# Fitting a helical minibinder to a DsrE family protein

How does a small helical protein grip a surface that mixes oily side chains, charges and the bare backbone of a strand? Burying hydrophobic surface pays, but every polar group that loses its water needs a new partner. That is the problem posed by this site on a DsrE family protein from a Xanthomonadales bacterium.

Target sequence: MKALIFVTENHLSANVQWQYDRVMALLSYDYDVSLVFMNEGVSQLQSKMWNILGLMEVNQVYVFESGNELNTRLEYEVITISEIKELIAQVDIVI

Starting binder, 66 residues: MSFKEQIKAEEKFQRILFRNPLAITEEEAEEKVKEFVEKFYSGDDRERYFNDFMSIFRTTKSIKSA

Predicted structure:
């Protein structure tokens, strides 16, 4: 089962921890997870919160319109709007 | 209900409700999301899932309109 997650809010948002916990649960059930960091959510990559994704060998980490180079140890790919539209069409659920 | 069963219910809801988000107003989405979360969840989970589903709707609609 393929899941797509949009991380759109900065780390101060009340939903960030809840979204993180749902992503960790999906990974524990061996779901195929893709994450798109966009809007204010891009700033979360500069914290250590998502660094565990590298240890879990999650390689479908995408950044949309960052504006600036990100200070992160997590490997990511820059993604276009057309590629995001393709991801939406390919996945079973958006979380 | 198990986590996998919960995710399958959410998938089914998204396919029925958000098949064409460009054809749905925010008010229509709020009404249908509220109906689903009140039926499926209880307590504080209703507000959390309502906010999450509306965030998904708004984000998906914005992407498809671009």
């Amino acid at each position: 089962m393929k899941a797509l997650i949009f991380v759109t809010e900065n780390h101060l948002s009340a939903n960030v921890q809840w979204q993180y916990d749902r992503v960790m649960a999906l990974l524990s059930y061996d779901y195929d997870v893709s994450l798109v960091f966009m809007n204010e959510g891009v700033s979360q990559l500069q914290s250590k919160m998502w660094n565990i994704l590298g240890l879990m060998e999650v390689n479908q980490v995408y950044v949309f319109e960052s504006g600036n180079e990100l200070n992160t140890r997590l490997e990511y790919e820059v993604i276009t709007i057309s590629e995001i539209k393709e991801l939406i069409a390919q996945v079973d659920i958006v979380i | 209900m198990s986590f996998k069963e919960q995710i399958k219910a959410e998938e089914k809801f998204q396919r029925i409700l958000f098949r064409n988000p460009l054809a749905i107003t925010e008010e229509e989405a709020e009404e249908k999301v509220k109906e689903f979360v009140e039926k499926f969840y209880s307590g504080d989970d209703r507000e959390r899932y309502f906010n999450d589903f509306m965030s998904i709707f708004r984000t998906t609609k914005s992407i498809k309109s671009a």

The binder meets the target mainly through its first and third helices. All structures and outcomes here are computed, and none has been confirmed by experiment. Each variant is built on, and compared with, the current lead, meaning the best design so far. Substitutions always refer to the binder.

## The first helix

Problem: Could F3D/I7L weaken the predicted interaction with the target?

Solution: Yes, it likely weakens it. In the starting design, binder Phe3 rests on the target's Ala25, Leu26 and Tyr29, while binder Ile7 meets Leu26 and Tyr31. The variant cannot be placed reliably. A carboxylate on this hydrophobic patch is the natural suspect, although the change in branching at position 7 may also matter.

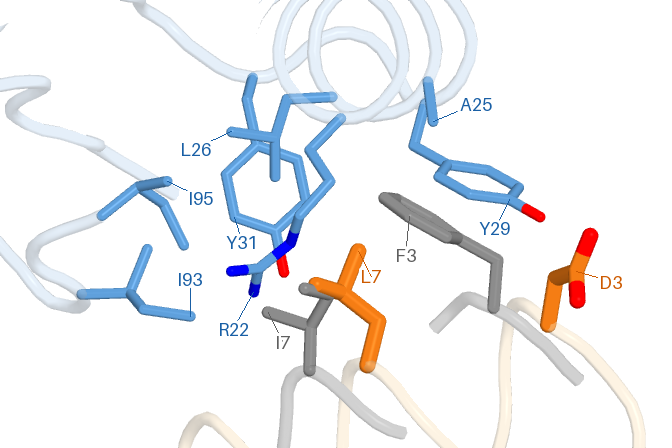
F3D/I7L near target Ala25, Leu26, Tyr29 and Tyr31, with old side chains in gray, new ones in orange and target residues in blue, as in all the close-ups. Here and below, any dashes link polar atoms that lie close in one sampled model; the description keeps to bonds found in a majority of the models.

Problem: Any predicted binding penalty from E10D/E11D?

Solution: Yes, a large one. Binder Glu10 forms a salt bridge with target Arg22, and binder Glu11 lies against target Met1, close to the like charge of Asp92. No trustworthy complex emerges for the variant. Aspartate keeps the charge but has less reach and suits a helix less well, and either difference could contribute.

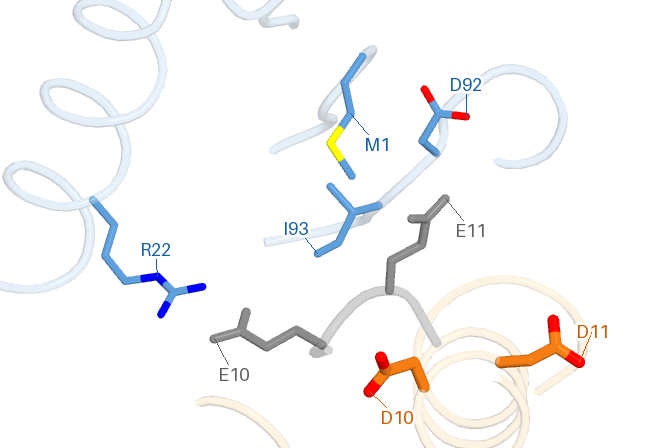
E10D/E11D laid onto the earlier design's pose, near target Met1, Arg22 and Asp92.

## The middle of the third helix

Problem: Would the binder be predicted to bind better or worse after D52G?

Solution: Better. Binder Asp52 presses against target Trp18, whereas glycine only grazes Trp18 and Asn15. Further along, binder Ile63 picks up target Met38. Glycine usually costs helix stability, so the gain plausibly comes from no longer holding a carboxylate against an aromatic ring. This variant becomes the current lead.

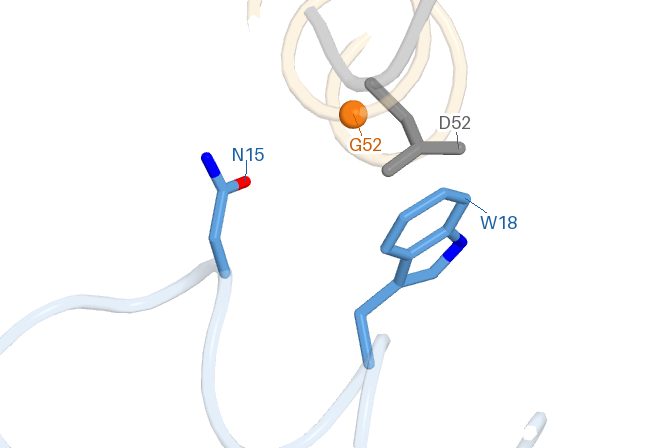
D52G beside target Asn15 and Trp18.

Problem: Could S55E weaken the modelled interaction?

Solution: Unlikely; it should stay similar. Binder Ser55 just brushes the target's Thr8, Glu9 and Asn15. Glutamate hydrogen bonds to Thr8 but also lies against Glu9, another acid. The binder loses two contacts elsewhere, Arg48 with target Trp18 and Ile63 with target Met38. Gains and costs seem to cancel, and Ser55 stays.

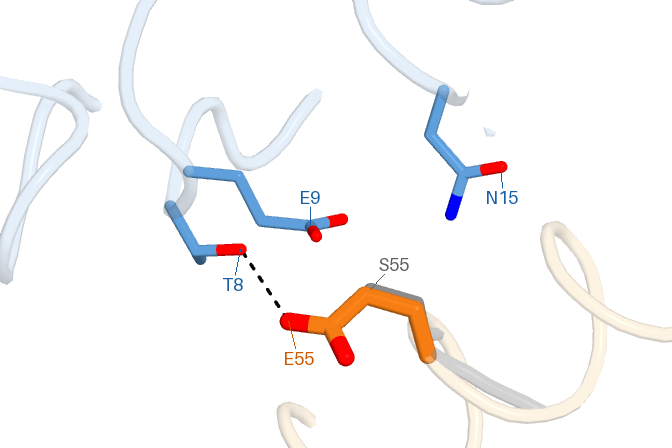
S55E near target Thr8, Glu9 and Asn15.

## The two ends of the binder

Problem: Is any binding penalty expected from F3M/T60S?

Solution: Yes, a penalty. Binder Met3 touches target Arg22 and Ala25, giving up the ring's contacts with Leu26 and Tyr29. Its neighbours adjust: Ile7 trades target Tyr31 for Leu26, Lys4 gains a backbone hydrogen bond with target Tyr29, and Gln14 reaches target Ile93. Binder position 60 only skims target Phe6 and Val94 with either side chain, so the missing ring is the likelier cause. The substitutions are not kept.

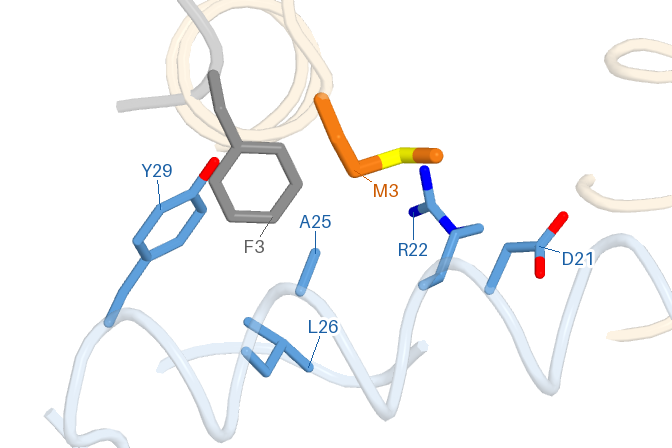
F3M among target Arg22, Ala25, Leu26 and Tyr29.

Problem: After F3V/I63H, would modelled binding be better or worse?

Solution: Much worse, apparently. In the current lead, binder Ile63 nestles among the target's Phe6, Met38, Ile81, Ile84 and Ile88. Histidine brings a polar ring to this greasy pocket, while valine shrinks the side chain at position 3. The binder's placement becomes uncertain, and we cannot divide the blame.

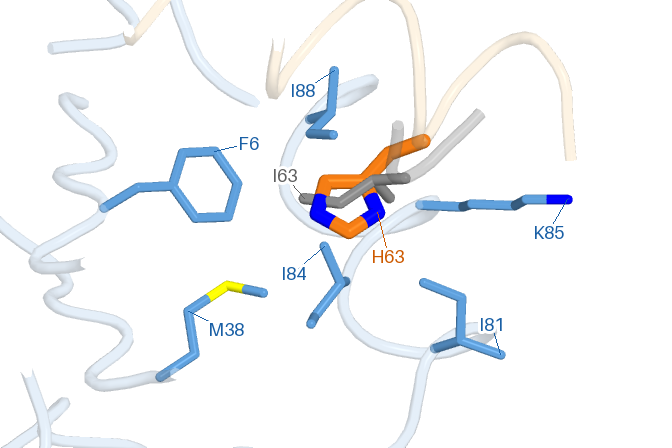
I63H at the pocket of target Phe6, Met38, Ile81, Ile84 and Ile88.

Problem: Could A66E loosen the computed hold on the target?

Solution: Unlikely; it should be about the same. The binder's terminal Ala66 touches target Ile81, and glutamate exchanges this for a backbone hydrogen bond with target Lys85. Binder Ile7 gains target Met1, while binder Ile63 loses Met38. Such trades may count for little at a chain end, and Ala66 is retained.

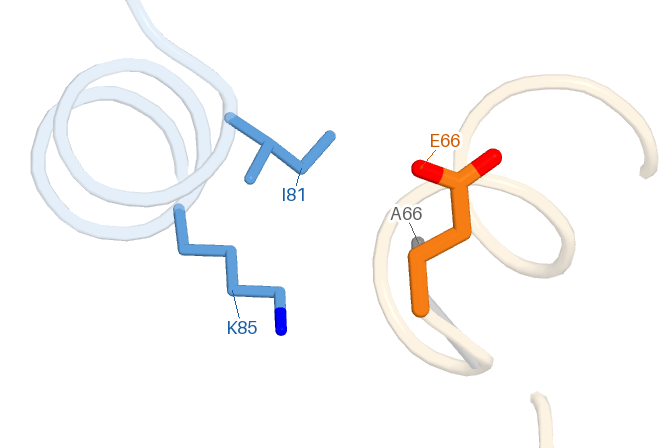
A66E near target Ile81 and Lys85.

## The helical patch and the terminal strand

Problem: Does F3N/I56K carry a predicted binding penalty?

Solution: Yes, a heavy one. Binder Ile56 covers Val94 and Ile95 on the target's terminal strand, while binder Phe3 covers the helical patch around Leu26. The variant has no dependable docked structure. Both substitutions offer polar groups to hydrophobic partners, so either could be responsible.

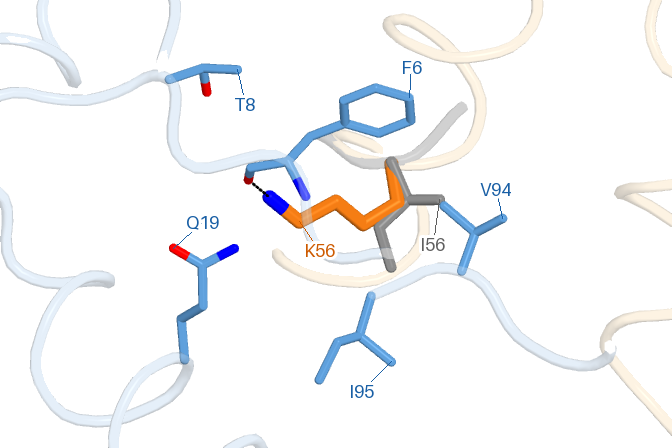
I56K near target Phe6, Val94 and Ile95.

Problem: Should we expect better or worse binding after F3V/I7K?

Solution: Worse, it appears. Binder Phe3 and Ile7 together cover target Ala25, Leu26, Tyr29 and Tyr31, but neither replacement keeps a lasting contact. Binder Ile63 also loses target Met38. Valine is probably too short for the patch, and lysine may prefer water. The earlier F3V/I63H fares worse still, hinting that position 63 is more sensitive than position 7.

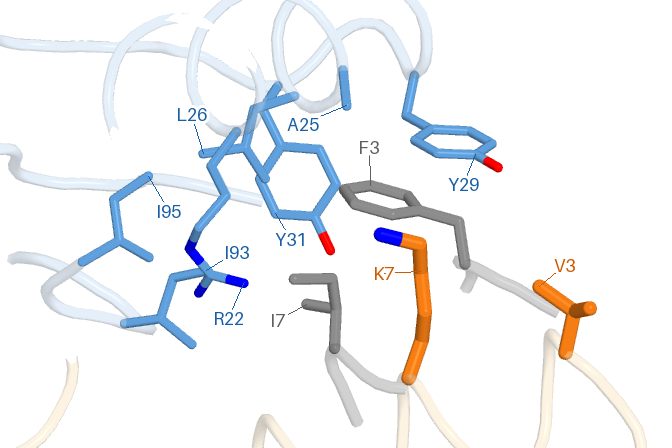
F3V/I7K facing target Ala25, Leu26, Tyr29 and Tyr31.

Problem: Might Q14E/Y49W weaken the predicted interaction?

Solution: Yes, it probably does. Binder Gln14 hydrogen bonds to the backbone of target Val94, and binder Tyr49 leans on target Trp18. Glutamate lacks the amide's ability to donate a hydrogen bond, and tryptophan needs more room than tyrosine. With no reliable arrangement for the variant, both explanations remain conjecture.

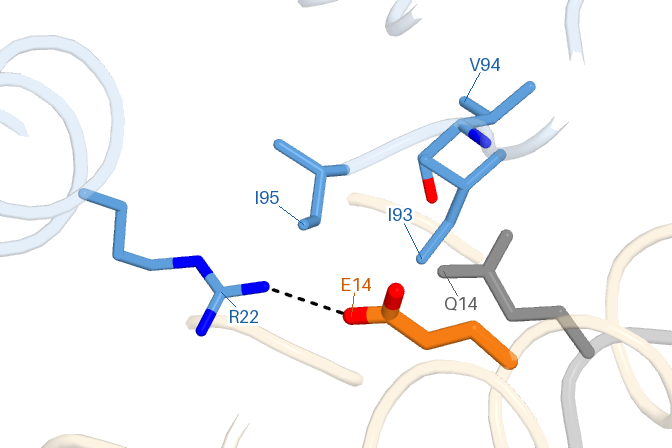
Q14E beside target Arg22, Ile93, Val94 and Ile95.

Problem: Any penalty to computed binding from F3W/E11L?

Solution: Yes, there is one. Binder Leu11 removes the acid next to target Asp92 and settles against Met1 and Ile93, which looks helpful. But binder Trp3 touches only target Tyr29, abandoning Ala25 and Leu26, and binder Arg48 loses target Trp18. A poor fit of the larger ring may outweigh anything leucine offers.

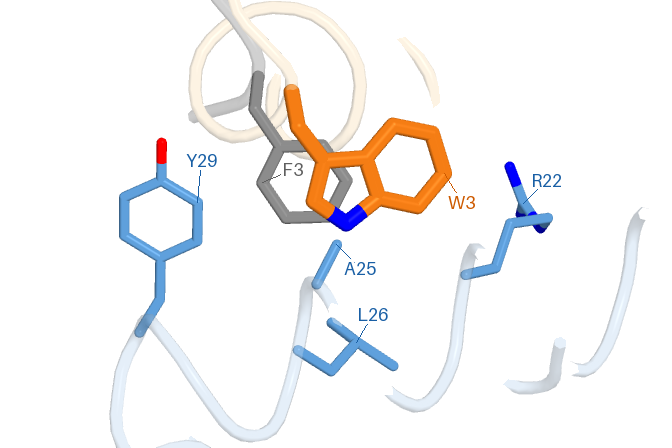
F3W near target Ala25, Leu26 and Tyr29.

## Charged and polar parts of the site

Problem: Would predicted binding improve or decline after E10K/E11V?

Solution: It would decline sharply. Lysine replaces the binder's acidic partner for target Arg22 with another positive charge. Valine removes the acid near target Asp92, but is a poor helix former. The complex cannot be modelled with confidence; repulsion from Arg22 is a reasonable, unproven explanation.

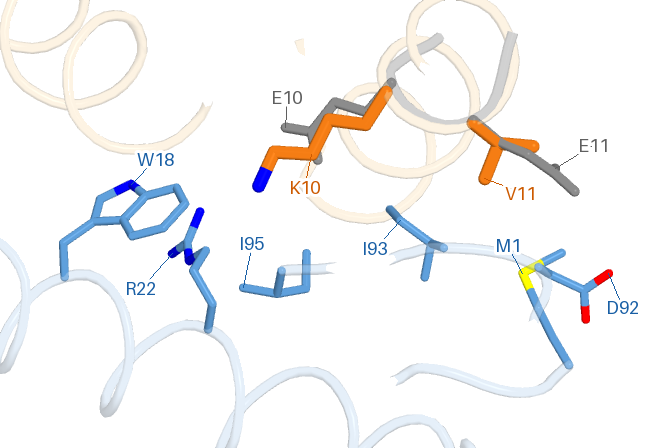
E10K/E11V near target Met1, Arg22, Asp92 and Ile93.

Problem: Could I7T/S55D weaken the modelled interaction?

Solution: Yes, that is likely. Binder Ile7 sits against target Tyr31, but threonine makes only glancing contact with Tyr31 and Ile93. Binder Asp55 hydrogen bonds to target Thr8 at the price of approaching Glu9, and binder Ile63 loses target Met38. Since S55E makes a similar bargain without harm, suspicion leans toward position 7, although aspartate need not behave like glutamate.

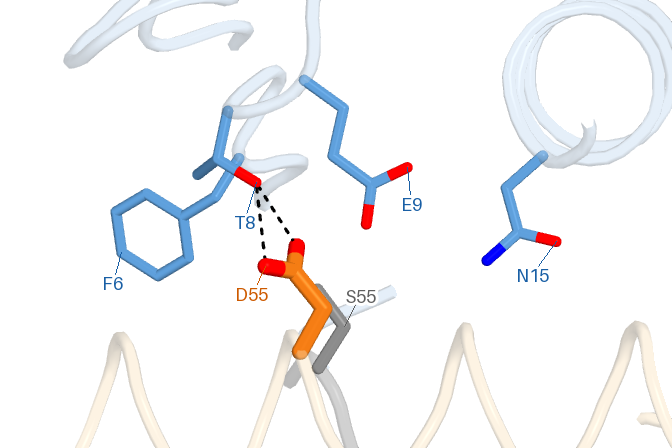
S55D near target Thr8, Glu9 and Asn15.

Problem: Any predicted binding penalty from E11R/F18V?

Solution: None; it is a bonus. Where binder Glu11 faces a like charge, arginine lies along target Asp92, forms a salt bridge with it and hydrogen bonds to its backbone. Binder Phe18 has no consistent partner, yet the smaller valine meets target Val94. Binder Ile63 swaps target Met38 for Lys85. The charge reversal is an attractive explanation, but both substitutions add contacts, and both enter the current lead.

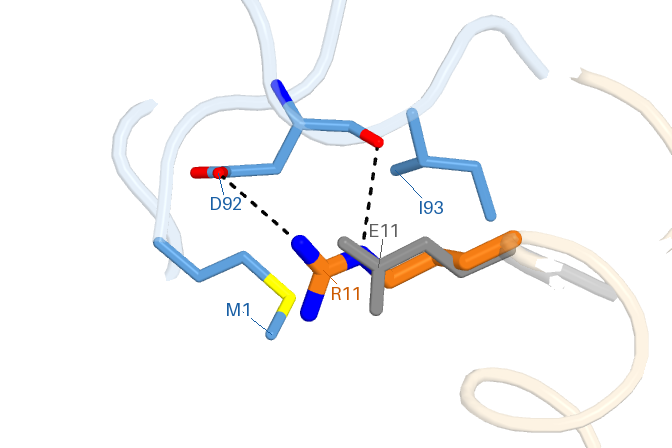
E11R beside target Met1, Asp92 and Ile93.

## Along the third helix and across to the first

Problem: Would the binder be expected to bind better or worse after I63E?

Solution: Far worse. Binder Ile63 now contacts the target's Phe6, Ile81, Ile84, Lys85 and Ile88, and with glutamate no convincing complex is found. This single substitution isolates the position. Burying a charge among these hydrophobic residues presumably costs more than nearby Lys85 can repay.

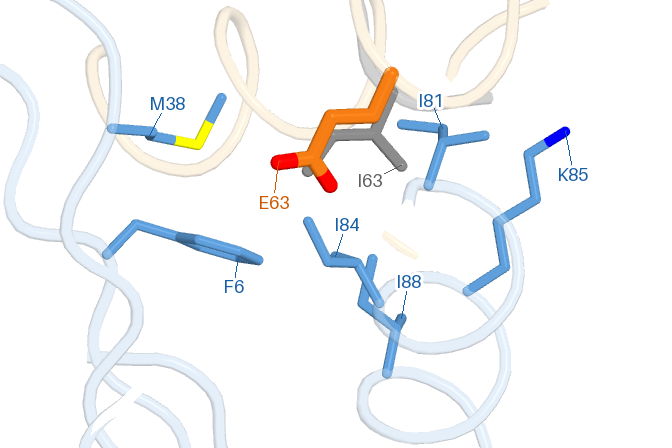
I63E laid onto the earlier design's pose, among target Phe6, Ile81, Ile84, Lys85 and Ile88.

Problem: Could F13L/R48K weaken the predicted interaction?

Solution: Unlikely; it should strengthen it. Binder position 13 has no persistent target contact before or after. Binder Lys48 keeps arginine's contact with target Trp18 but loses a backbone hydrogen bond with Asn15. Elsewhere, binder Arg19 gains hydrogen bonds to the backbone of target Ile88 and Val91, and binder Ile7 leaves target Tyr31. The contacts at the substituted positions do not explain the gain, which may be indirect. Both substitutions are carried forward.

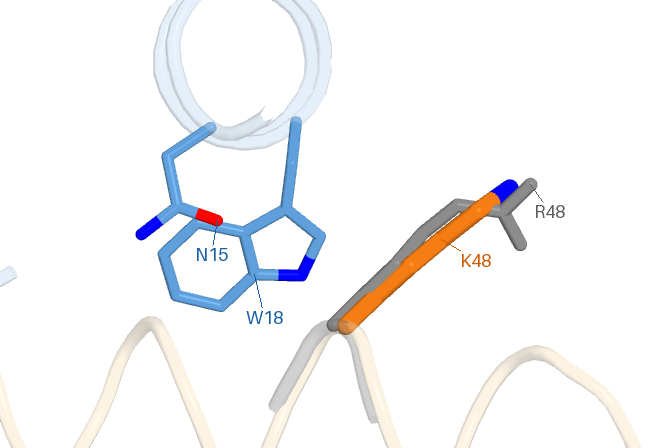
R48K near target Asn15 and Trp18.

Problem: Is there a modelled binding penalty from E10D/I63V?

Solution: Yes, a large one. Binder Asp10 preserves the salt bridge with target Arg22. Binder Val63 keeps target Ile81, Ile84 and Ile88 but no longer reaches Phe6 or Lys85. An underfilled pocket is a plausible cause, yet E10D also appears in an earlier variant that fares badly, so it cannot be cleared. The current lead stands.

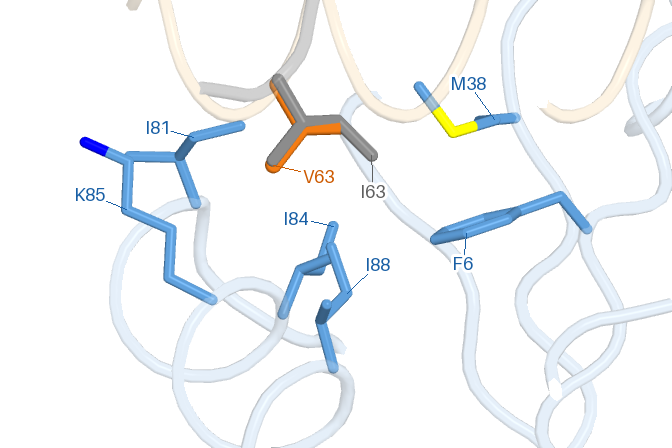
I63V among target Phe6, Ile81, Ile84, Lys85 and Ile88.

## What the target wants

The best design overall carries E11R/F13L/F18V/R48K/D52G. Its interface is modelled with confidence, and it is predicted to bind far better than the starting design.

Final sequence: MSFKEQIKAERKLQRILVRNPLAITEEEAEEKVKEFVEKFYSGDDREKYFNGFMSIFRTTKSIKSA

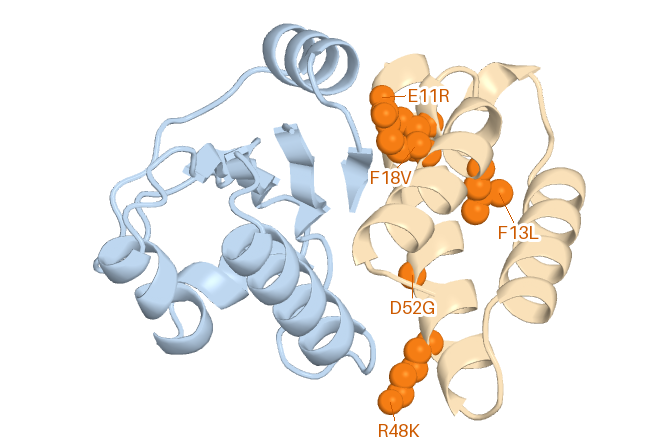
The whole final complex, with the target in pale blue, the binder in pale orange and side chains that differ from the start as orange spheres.

The predictions favor well-fitted hydrophobic side chains near both ends of the binder. Ile63 fills the pocket of target Phe6, Ile81, Ile84 and Ile88, and Phe3 covers target Ala25, Leu26, Tyr29 and Tyr31. Every variant that replaces either fares worse, though only I63E is tested alone. Between them, binder Ile7, Val18 and Ile56 cover the target's strand from Ile93 to Ile95.

Among polar groups, the predictions favor complementary partners: binder Glu10 for target Arg22, and binder Arg11 for target Asp92. Binder Gln14 and Arg19 supply hydrogen bonds to the target's backbone. Around target Trp18, the favored arrangement is binder Lys48 and Tyr49, with glycine rather than aspartate at position 52.

The predictions discourage a charge at binder position 63 and, less directly, polar side chains at 3, 7 and 56 or a shortened or reversed charge at 10. An acid at 55 or 66 brings a new hydrogen bond but no predicted benefit.